The binder covers a sheet face of an archaeal DUF424 domain-containing protein, along with the short helices and loops at its edges. Hydrophobic and polar side chains are interspersed across this surface, and the minibinder lays its second and third helices over it.

Target: MSWFFIKLHTSPNGVVLAVCDAELLGKTIEAEDGLKLEVSEKFYGGEKVDEEELIRLLSEASFSNLLGEKAVKIAIDNGFAHPNSVISFGGVPHLIIMHL

Starting binder: QKQKKEEKMEKIEKKLIKIIKKNADNEDKTNNPLGLYQIIAQQIADDDDEDEIIKYLIKFFFKVKIILKKLIKKKKKKK

Co-folded model of the target and the binder:
């Protein structure tokens, strides 16, 4: 059973759903060129949800930011984004979904 | 110090928006600038200002969304 952290970031312009694979939270991912991405608790650290709840959240969200192999695979497999939209950072998939 | 970080984020934002506008009809090329902005924002942030840096990140995401919606809407009208 896979677990995910999700967080809703509200602003005057709308809401961003931030998602990461649960095991990534609090880690630092390093790319081959030395750039680093912290999997920030303030950005990704919210509720812990399972795959079924993640799919529901993705279907409702108009803007999503996903980090991790499992979260990104779920988004692709359920038709929320095309594989070509996925960016790899230090071997970790990163995907941003915007409903225009 | 805070003002200097804000100015750096603004400069990067302007550069990345130019790239995004140039490639507005290619989703692959608009996602990379969004991710890069997030990486830079996280590297600039420290314990004291991370909440504020996240606010700039969220603002940037929606600024890009608004720009892209407008550009796609203009293309639909030309059809």
């Amino acid at each position: 059973m896979s677990w995910f952290f999700i967080k809703l970031h509200t602003s005057p312009n709308g809401v961003v759903l931030a998602v990461c694979d649960a095991e990534l939270l609090g880690k630092t991912i390093e790319a081959e060129d030395g750039l680093k991405l912290e999997v920030s608790e303030k950005f990704y650290g919210g509720e812990k949800v399972d795959e079924e709840e993640l799919i529901r959240l993705l279907s409702e969200a108009s803007f999503s930011n996903l980090l991790g192999e499992k979260a990104v695979k779920i988004a692709i497999d359920n038709g929320f984004a095309h594989p070509n939209s996925v960016i790899s950072f230090g071997g970790v998939p990163h995907l941003i979904i915007m409903h225009l | 110090q805070k003002q200097k970080k804000e100015e750096k984020m603004e400069k990067i934002e302007k550069k990345l928006i130019k790239i995004i506008k140039k490639n507005a009809d290619n989703e692959d090329k608009t996602n990379n600038p969004l991710g890069l902005y997030q990486i830079i924002a996280q590297q600039i942030a420290d314990d004291d200002d991370e909440d504020e840096i996240i606010k700039y990140l969220i603002k940037f995401f929606f600024k890009v969304k608004i720009i892209l919606k407008k550009l796609i809407k203009k293309k639909k009208k030309k059809k």

All structures and binding effects here are computed, not measured. Each trial modifies the baseline, the best design so far.

## Trial 1

In Q38V/L68I, binder Q38 starts out hydrogen-bonded to target Y44, N65 and H94, and L68 rests on target M98 and L100. The pair reduces predicted binding. I68 keeps its partners, but valine cannot make glutamine's hydrogen bonds, the likelier cost.

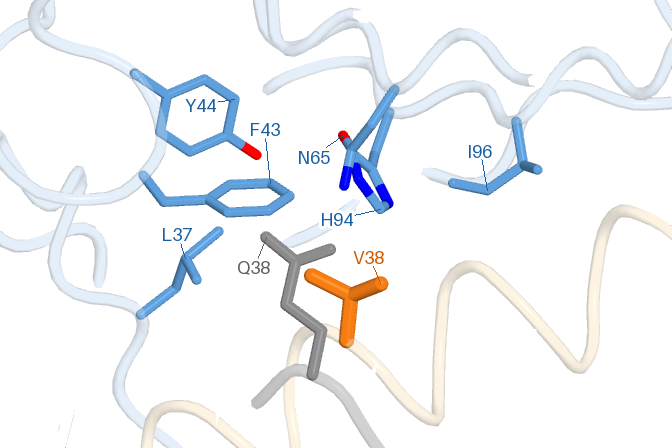
Q38V near target Y44, N65 and H94, with the old side chain gray, the new one orange and target residues blue. Here and below, any dashes link polar atoms that lie close in one sampled model; the description keeps to bonds found in a majority of the models.

## Trial 2

E27Q/Q43F/I54H/K69L replaces residues touching target S85, the K36 backbone, K42/F43 and L100, respectively. Modelled binding falls sharply. F43 on the binder trades a backbone hydrogen bond for packing, Q27 leaves target S85, and H54 loses target K42. Any of these could contribute.

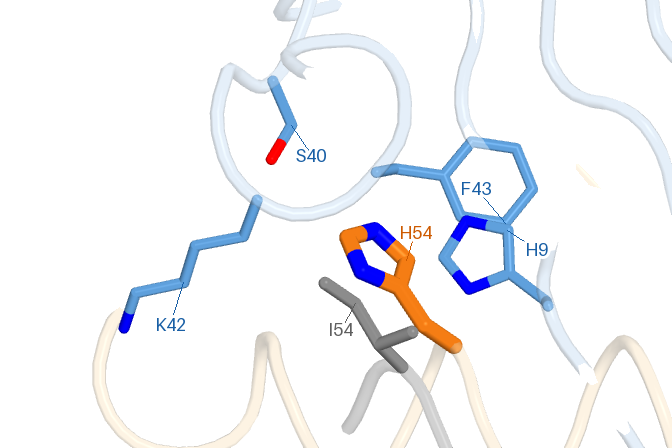
I54H beside target K42 and F43.

## Trial 3

N31F/Q38T/F62A/I66W changes the binder's hydrogen-bonding N31 and Q38, the marginal I66, and F62, which covers target N13 through V16 and F63. The short version: likely much worse binding. No reliable complex emerges, plausibly because polar anchors and a broad aromatic contact disappear together.

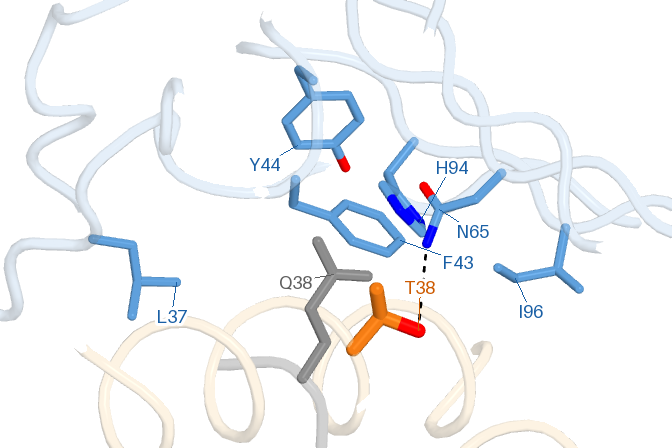
Q38T near target Y44, N65 and H94.

## Trial 4

D28P/L57Q/F61M/L68E alters contacts with target N84, F43, F63 and M98/L100, respectively. With these in the baseline, predicted binding declines steeply. The binder's placement is uncertain; proline may disturb its helix, while glutamine and glutamate are poor substitutes for leucine against hydrophobic partners.

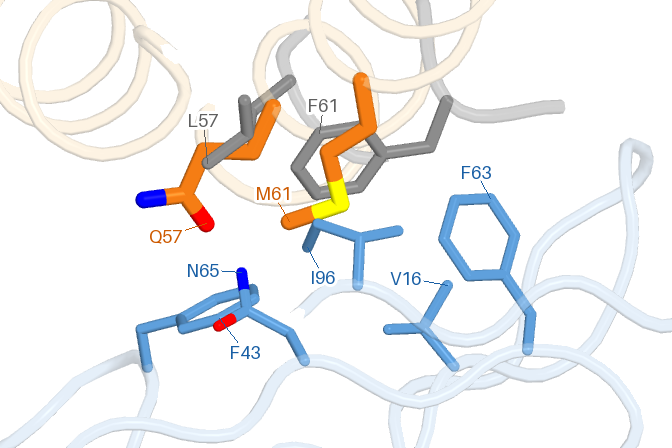
F61M and L57Q near target F43 and F63.

## Trial 5

E27D/L34K/Q42M/I54L replaces residues lying against target S85, I96, L37 and K42/F43, in that order. The binder is expected to lose much affinity. There is no dependable pose to inspect, though a charged lysine facing target I96 is one suspect.

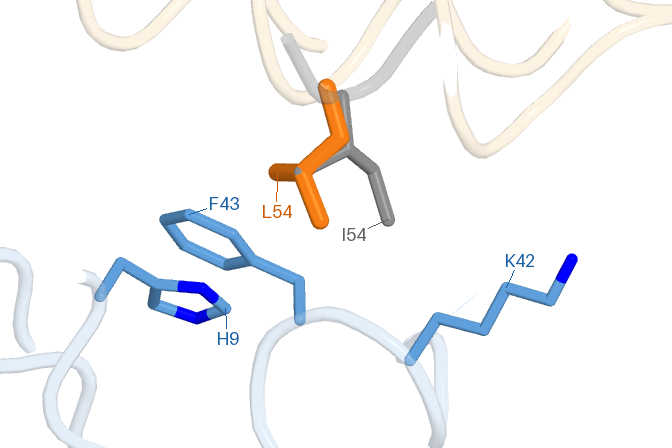
I54L beside target H9, K42 and F43.

## Trial 6

In D28N/Q38V/F61I/I67V, binder D28 touches target N84, Q38 makes its hydrogen bonds, F61 meets target F63, and I67 has no stable partner. The combination weakens predicted binding. N28 and I61 gain neighbors, which apparently fails to offset hydrogen bonds lost at position 38 and to target S85.

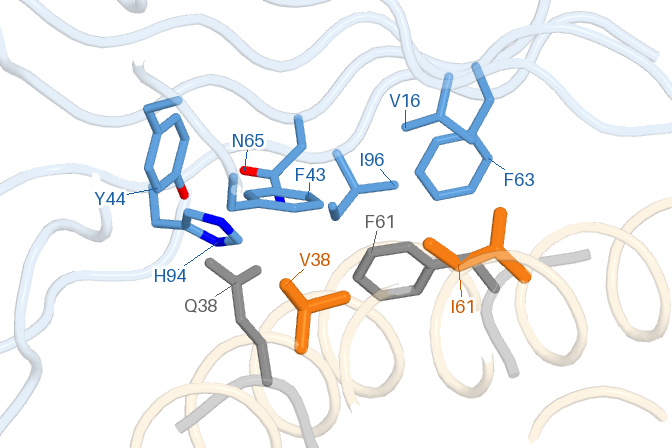
F61I and Q38V near target V16, F63, Y44 and N65.

## Trial 7

E27G/I54L/F62L/I72L changes contacts with target S85, K42/F43, the N13–V16 stretch plus F63, and L100, respectively. Computed binding is reduced. L54 and L72 keep their partners, but G27 loses target S85 and L62 misses target V15 and F63, suggesting that leucine cannot replace the ring's breadth.

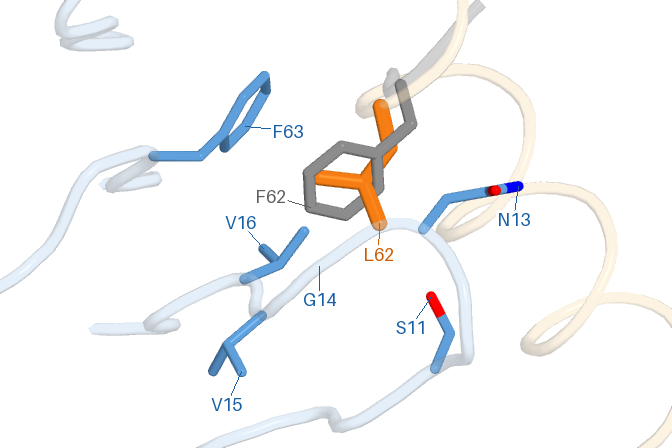
F62L beside target N13, G14, V15, V16 and F63.

## Trial 8

Q42N/L57E/I58V/F61S replaces residues packed against target L37, F43, H9/V16 and F63, respectively. The likely result is far worse binding. No trustworthy pose forms, perhaps because the third helix gives up so much hydrophobic surface.

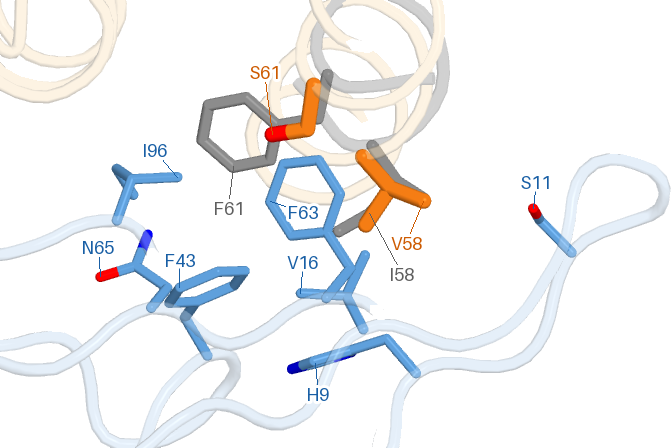
I58V and F61S near target H9, V16 and F63.

## Trial 9

Q42M/I54Q changes binder Q42, on target L37, and I54, on target K42 and F43. Predicted binding drops steeply. M42 retains its partner, whereas Q54 and nearby D51 both lose packing against target K42. Glutamine may fit this site poorly, although its effect is not isolated.

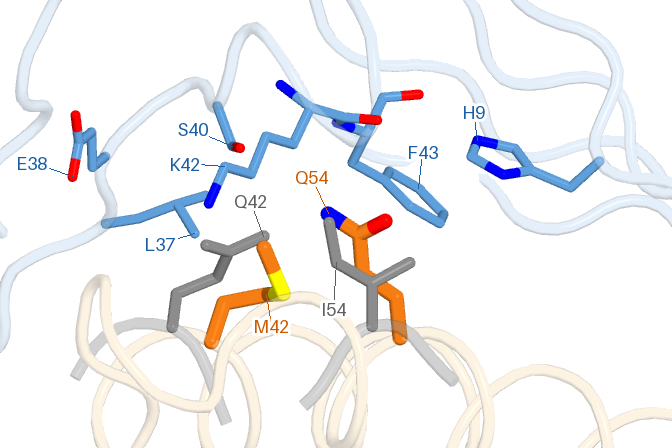
I54Q and Q42M near target L37, K42 and F43.

## Trial 10

In N32Q/G35S, binder N32 lies against target I87, and G35 only grazes target H94 and I96. The model gives a gain in affinity, making this the new baseline. Q32 stays on target I87, while S35 packs there too and hydrogen-bonds to target H94. Serine probably fills a small gap and suits a helix better than glycine, though Q32 may share the credit.

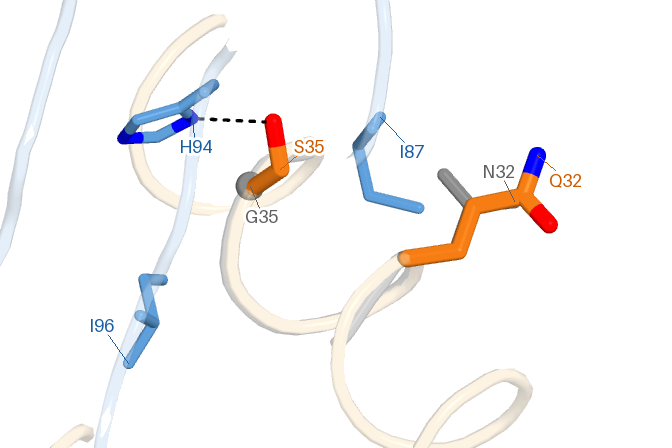
G35S and N32Q beside target I87, H94 and I96.

## Trial 11

K22E/E27Y/Q38V/F61I involves the noncontacting K22, E27 at the fringe of target S85, the hydrogen-bonding Q38, and F61, now on target F63 and I96. These greatly reduce predicted binding. The pose is unresolved, but Q38V and F61I also appeared together in the weaker design of trial 6.

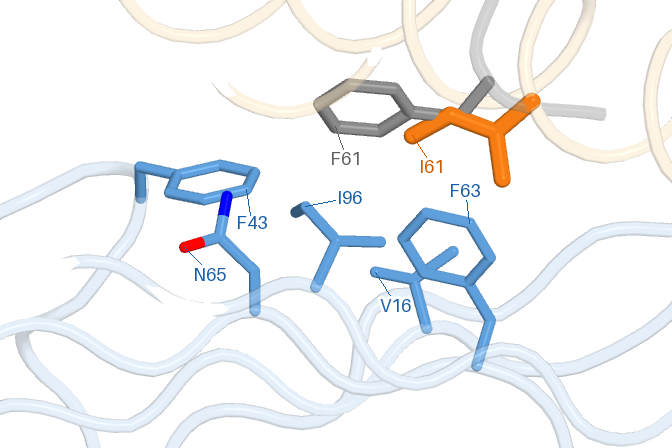
F61I near target F63 and I96.

## Trial 12

N31L/Q38V replaces binder N31, which bonds to the target S85 backbone and touches I87, along with Q38, bonded to target Y44, N65 and H94. Modelled binding is much poorer. L31 and V38 still touch target S85 and H94, respectively, but nonpolar packing seems an inadequate substitute for hydrogen bonds.

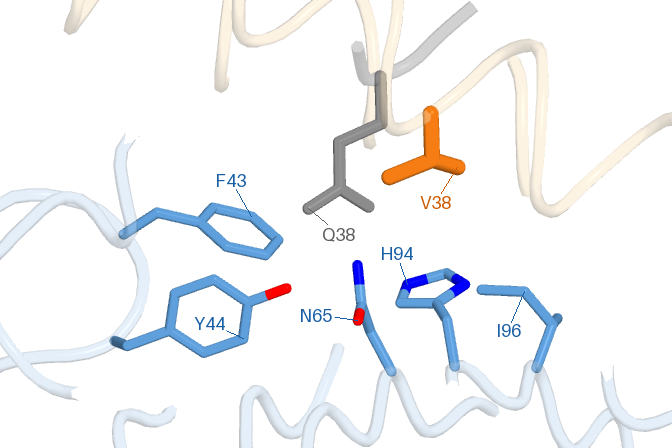
Q38V beside target Y44, N65 and H94.

## Trial 13

N31F/L34W/I66G/K69I changes residues at target S85/I87, I96, the edge of N13, and L100, respectively. In short, binding is likely far worse. W34 additionally reaches target M98, but F31 makes no lasting contact and binder Q43 loses target K36. Bulky rings may displace the second helix, and glycine may loosen the third.

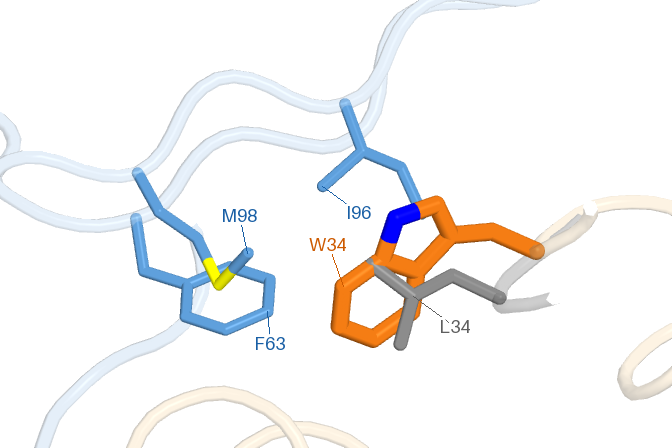
L34W beside target I96 and M98.

## Trial 14

In I39D/D51W/I58R/K65V, the original residues touch target F89, K42, H9/V16 and S62/F63/M98, respectively. Predicted binding declines sharply. No credible complex results, conceivably because charges enter hydrophobic contacts while binder D51's salt bridge disappears.

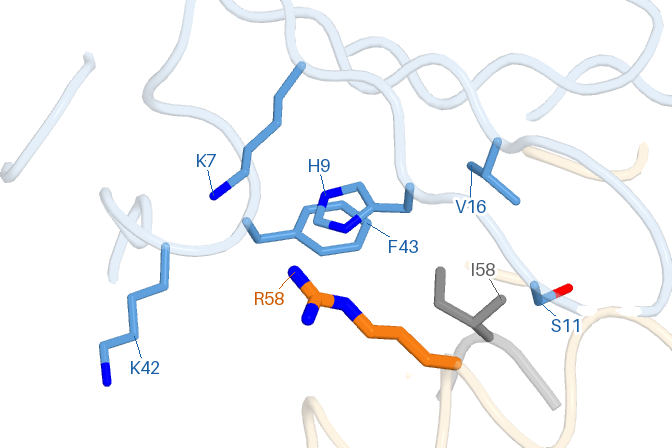
I58R near target H9 and V16, with the variant laid onto the earlier design's pose.

## Trial 15

Q43A/V64A trims binder Q43, hydrogen-bonded to the target K36 backbone, and V64, which brushes target M98. A large loss in affinity is expected. The pose becomes uncertain. Losing that hydrogen bond may matter, as may the binder's internal packing, but these contacts hardly explain so large an effect.

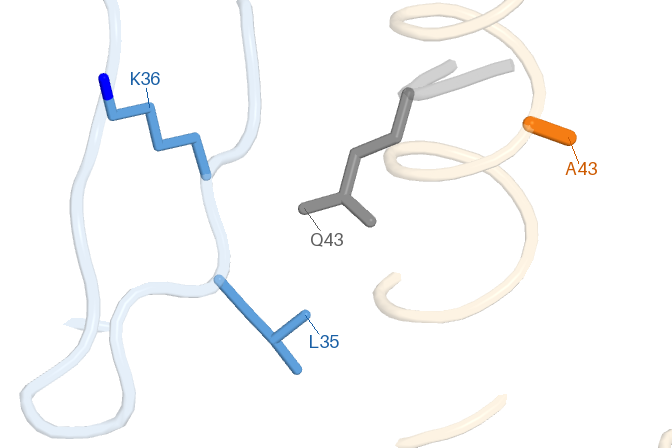
Q43A near target L35 and K36, with the variant laid onto the earlier design's pose.

## Trial 16

K14E/D28H/L34I/Q42L changes the noncontacting K14, D28 on target N84, L34 on target I96, and Q42, now only skimming the target around S40. The set boosts predicted binding and becomes the baseline. H28 bonds to the backbone of target N84 and V86 and packs against I87, I34 keeps target I96, and L42 settles on target S40. Binder N31 also gains a bond to the target I96 backbone. The second helix probably seats better, though no single replacement can be credited.

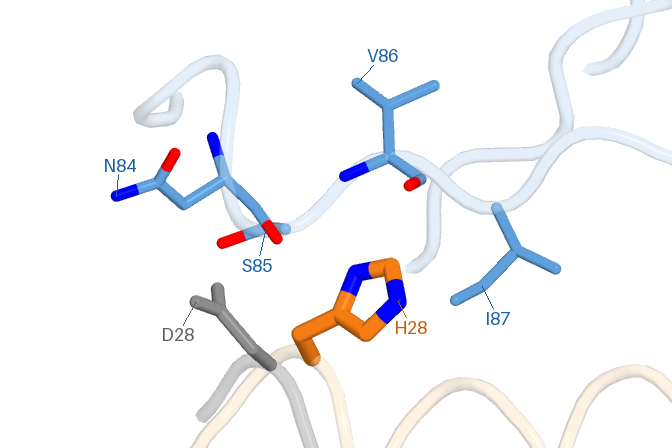
D28H beside target N84, V86 and I87.

## Trial 17

E27Y/F61Q replaces binder E27, hydrogen-bonded to target S85, and F61, against target F43 and F63. Computed binding is greatly reduced. Q61 bonds to target N65 but loses target F43, Y27 shifts to target L100, and binder H28 loses its backbone bonds. The new contacts apparently cannot make up for the disrupted ones.

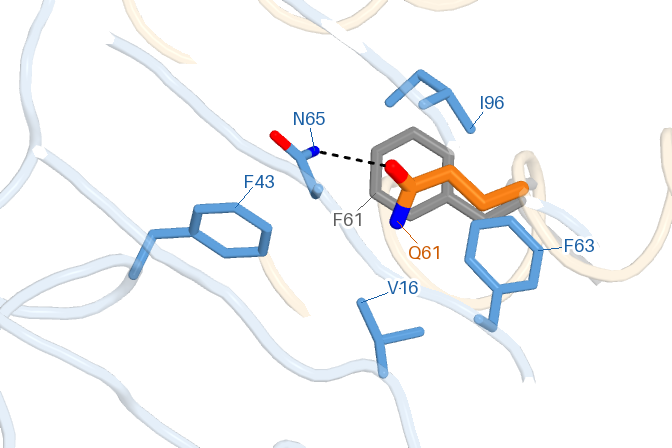
F61Q beside target F43, F63 and N65.

## Trial 18

K22E/H28Y changes the noncontacting K22 and H28, which engages target N84, V86 and I87. The verdict is likely no change, so the baseline stays. Y28 keeps the packing on target I87 without histidine's hydrogen bonds, suggesting that those bonds are dispensable when another ring sits here.

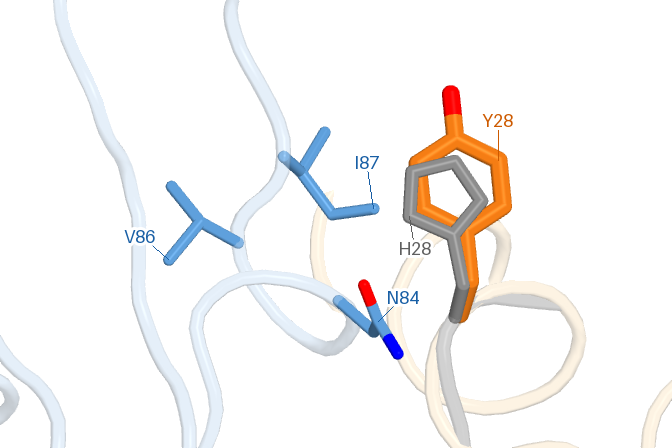
H28Y beside target N84, V86 and I87.

## The final design

The best design comes from trial 16 and carries K14E/D28H/N32Q/L34I/G35S/Q42L. It is predicted to bind far better than the start, with a confidently modelled interface.

Final binder: QKQKKEEKMEKIEEKLIKIIKKNADNEHKTNQPISLYQIIALQIADDDDEDEIIKYLIKFFFKVKIILKKLIKKKKKKK

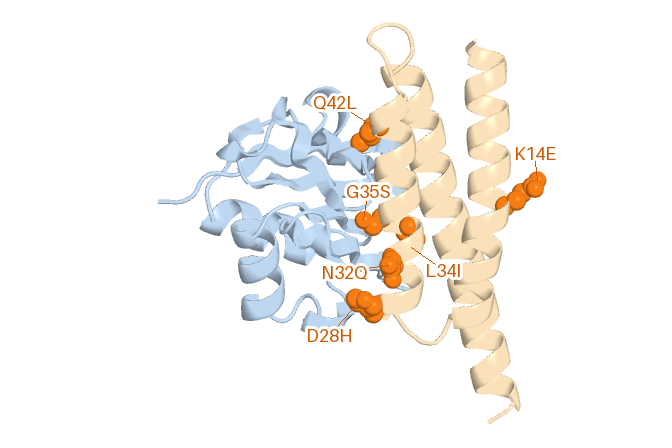
The final complex, with the target pale blue, the binder pale orange and side chains that differ from the start as orange spheres.

## What this target wants

Along the binder's second helix, the predictions favor well-placed polar groups: E27 and N31 at target S85, a small S35 at target H94, Q38 reaching target Y44 and N65, and Q43 at the target K36 backbone. Packing surrounds them, with a histidine or tyrosine ring at 28 and Q32 against target I87, and aliphatic residues at 34, 39 and 42.

Along the third helix, they favor hydrophobic coverage: I54 and L57 on target F43, I58 on target H9 and V16, and phenylalanines at 61 and 62 around target F63. Binder D51 supplies a salt bridge to target K42, while L68 and I72 cover target L100.

The predictions disfavor nonpolar replacements at 31, 38 and 43, smaller side chains at 61 and 62, and polar or charged groups in the hydrophobic contacts. Because every trial combines replacements, these preferences remain inferences about individual positions.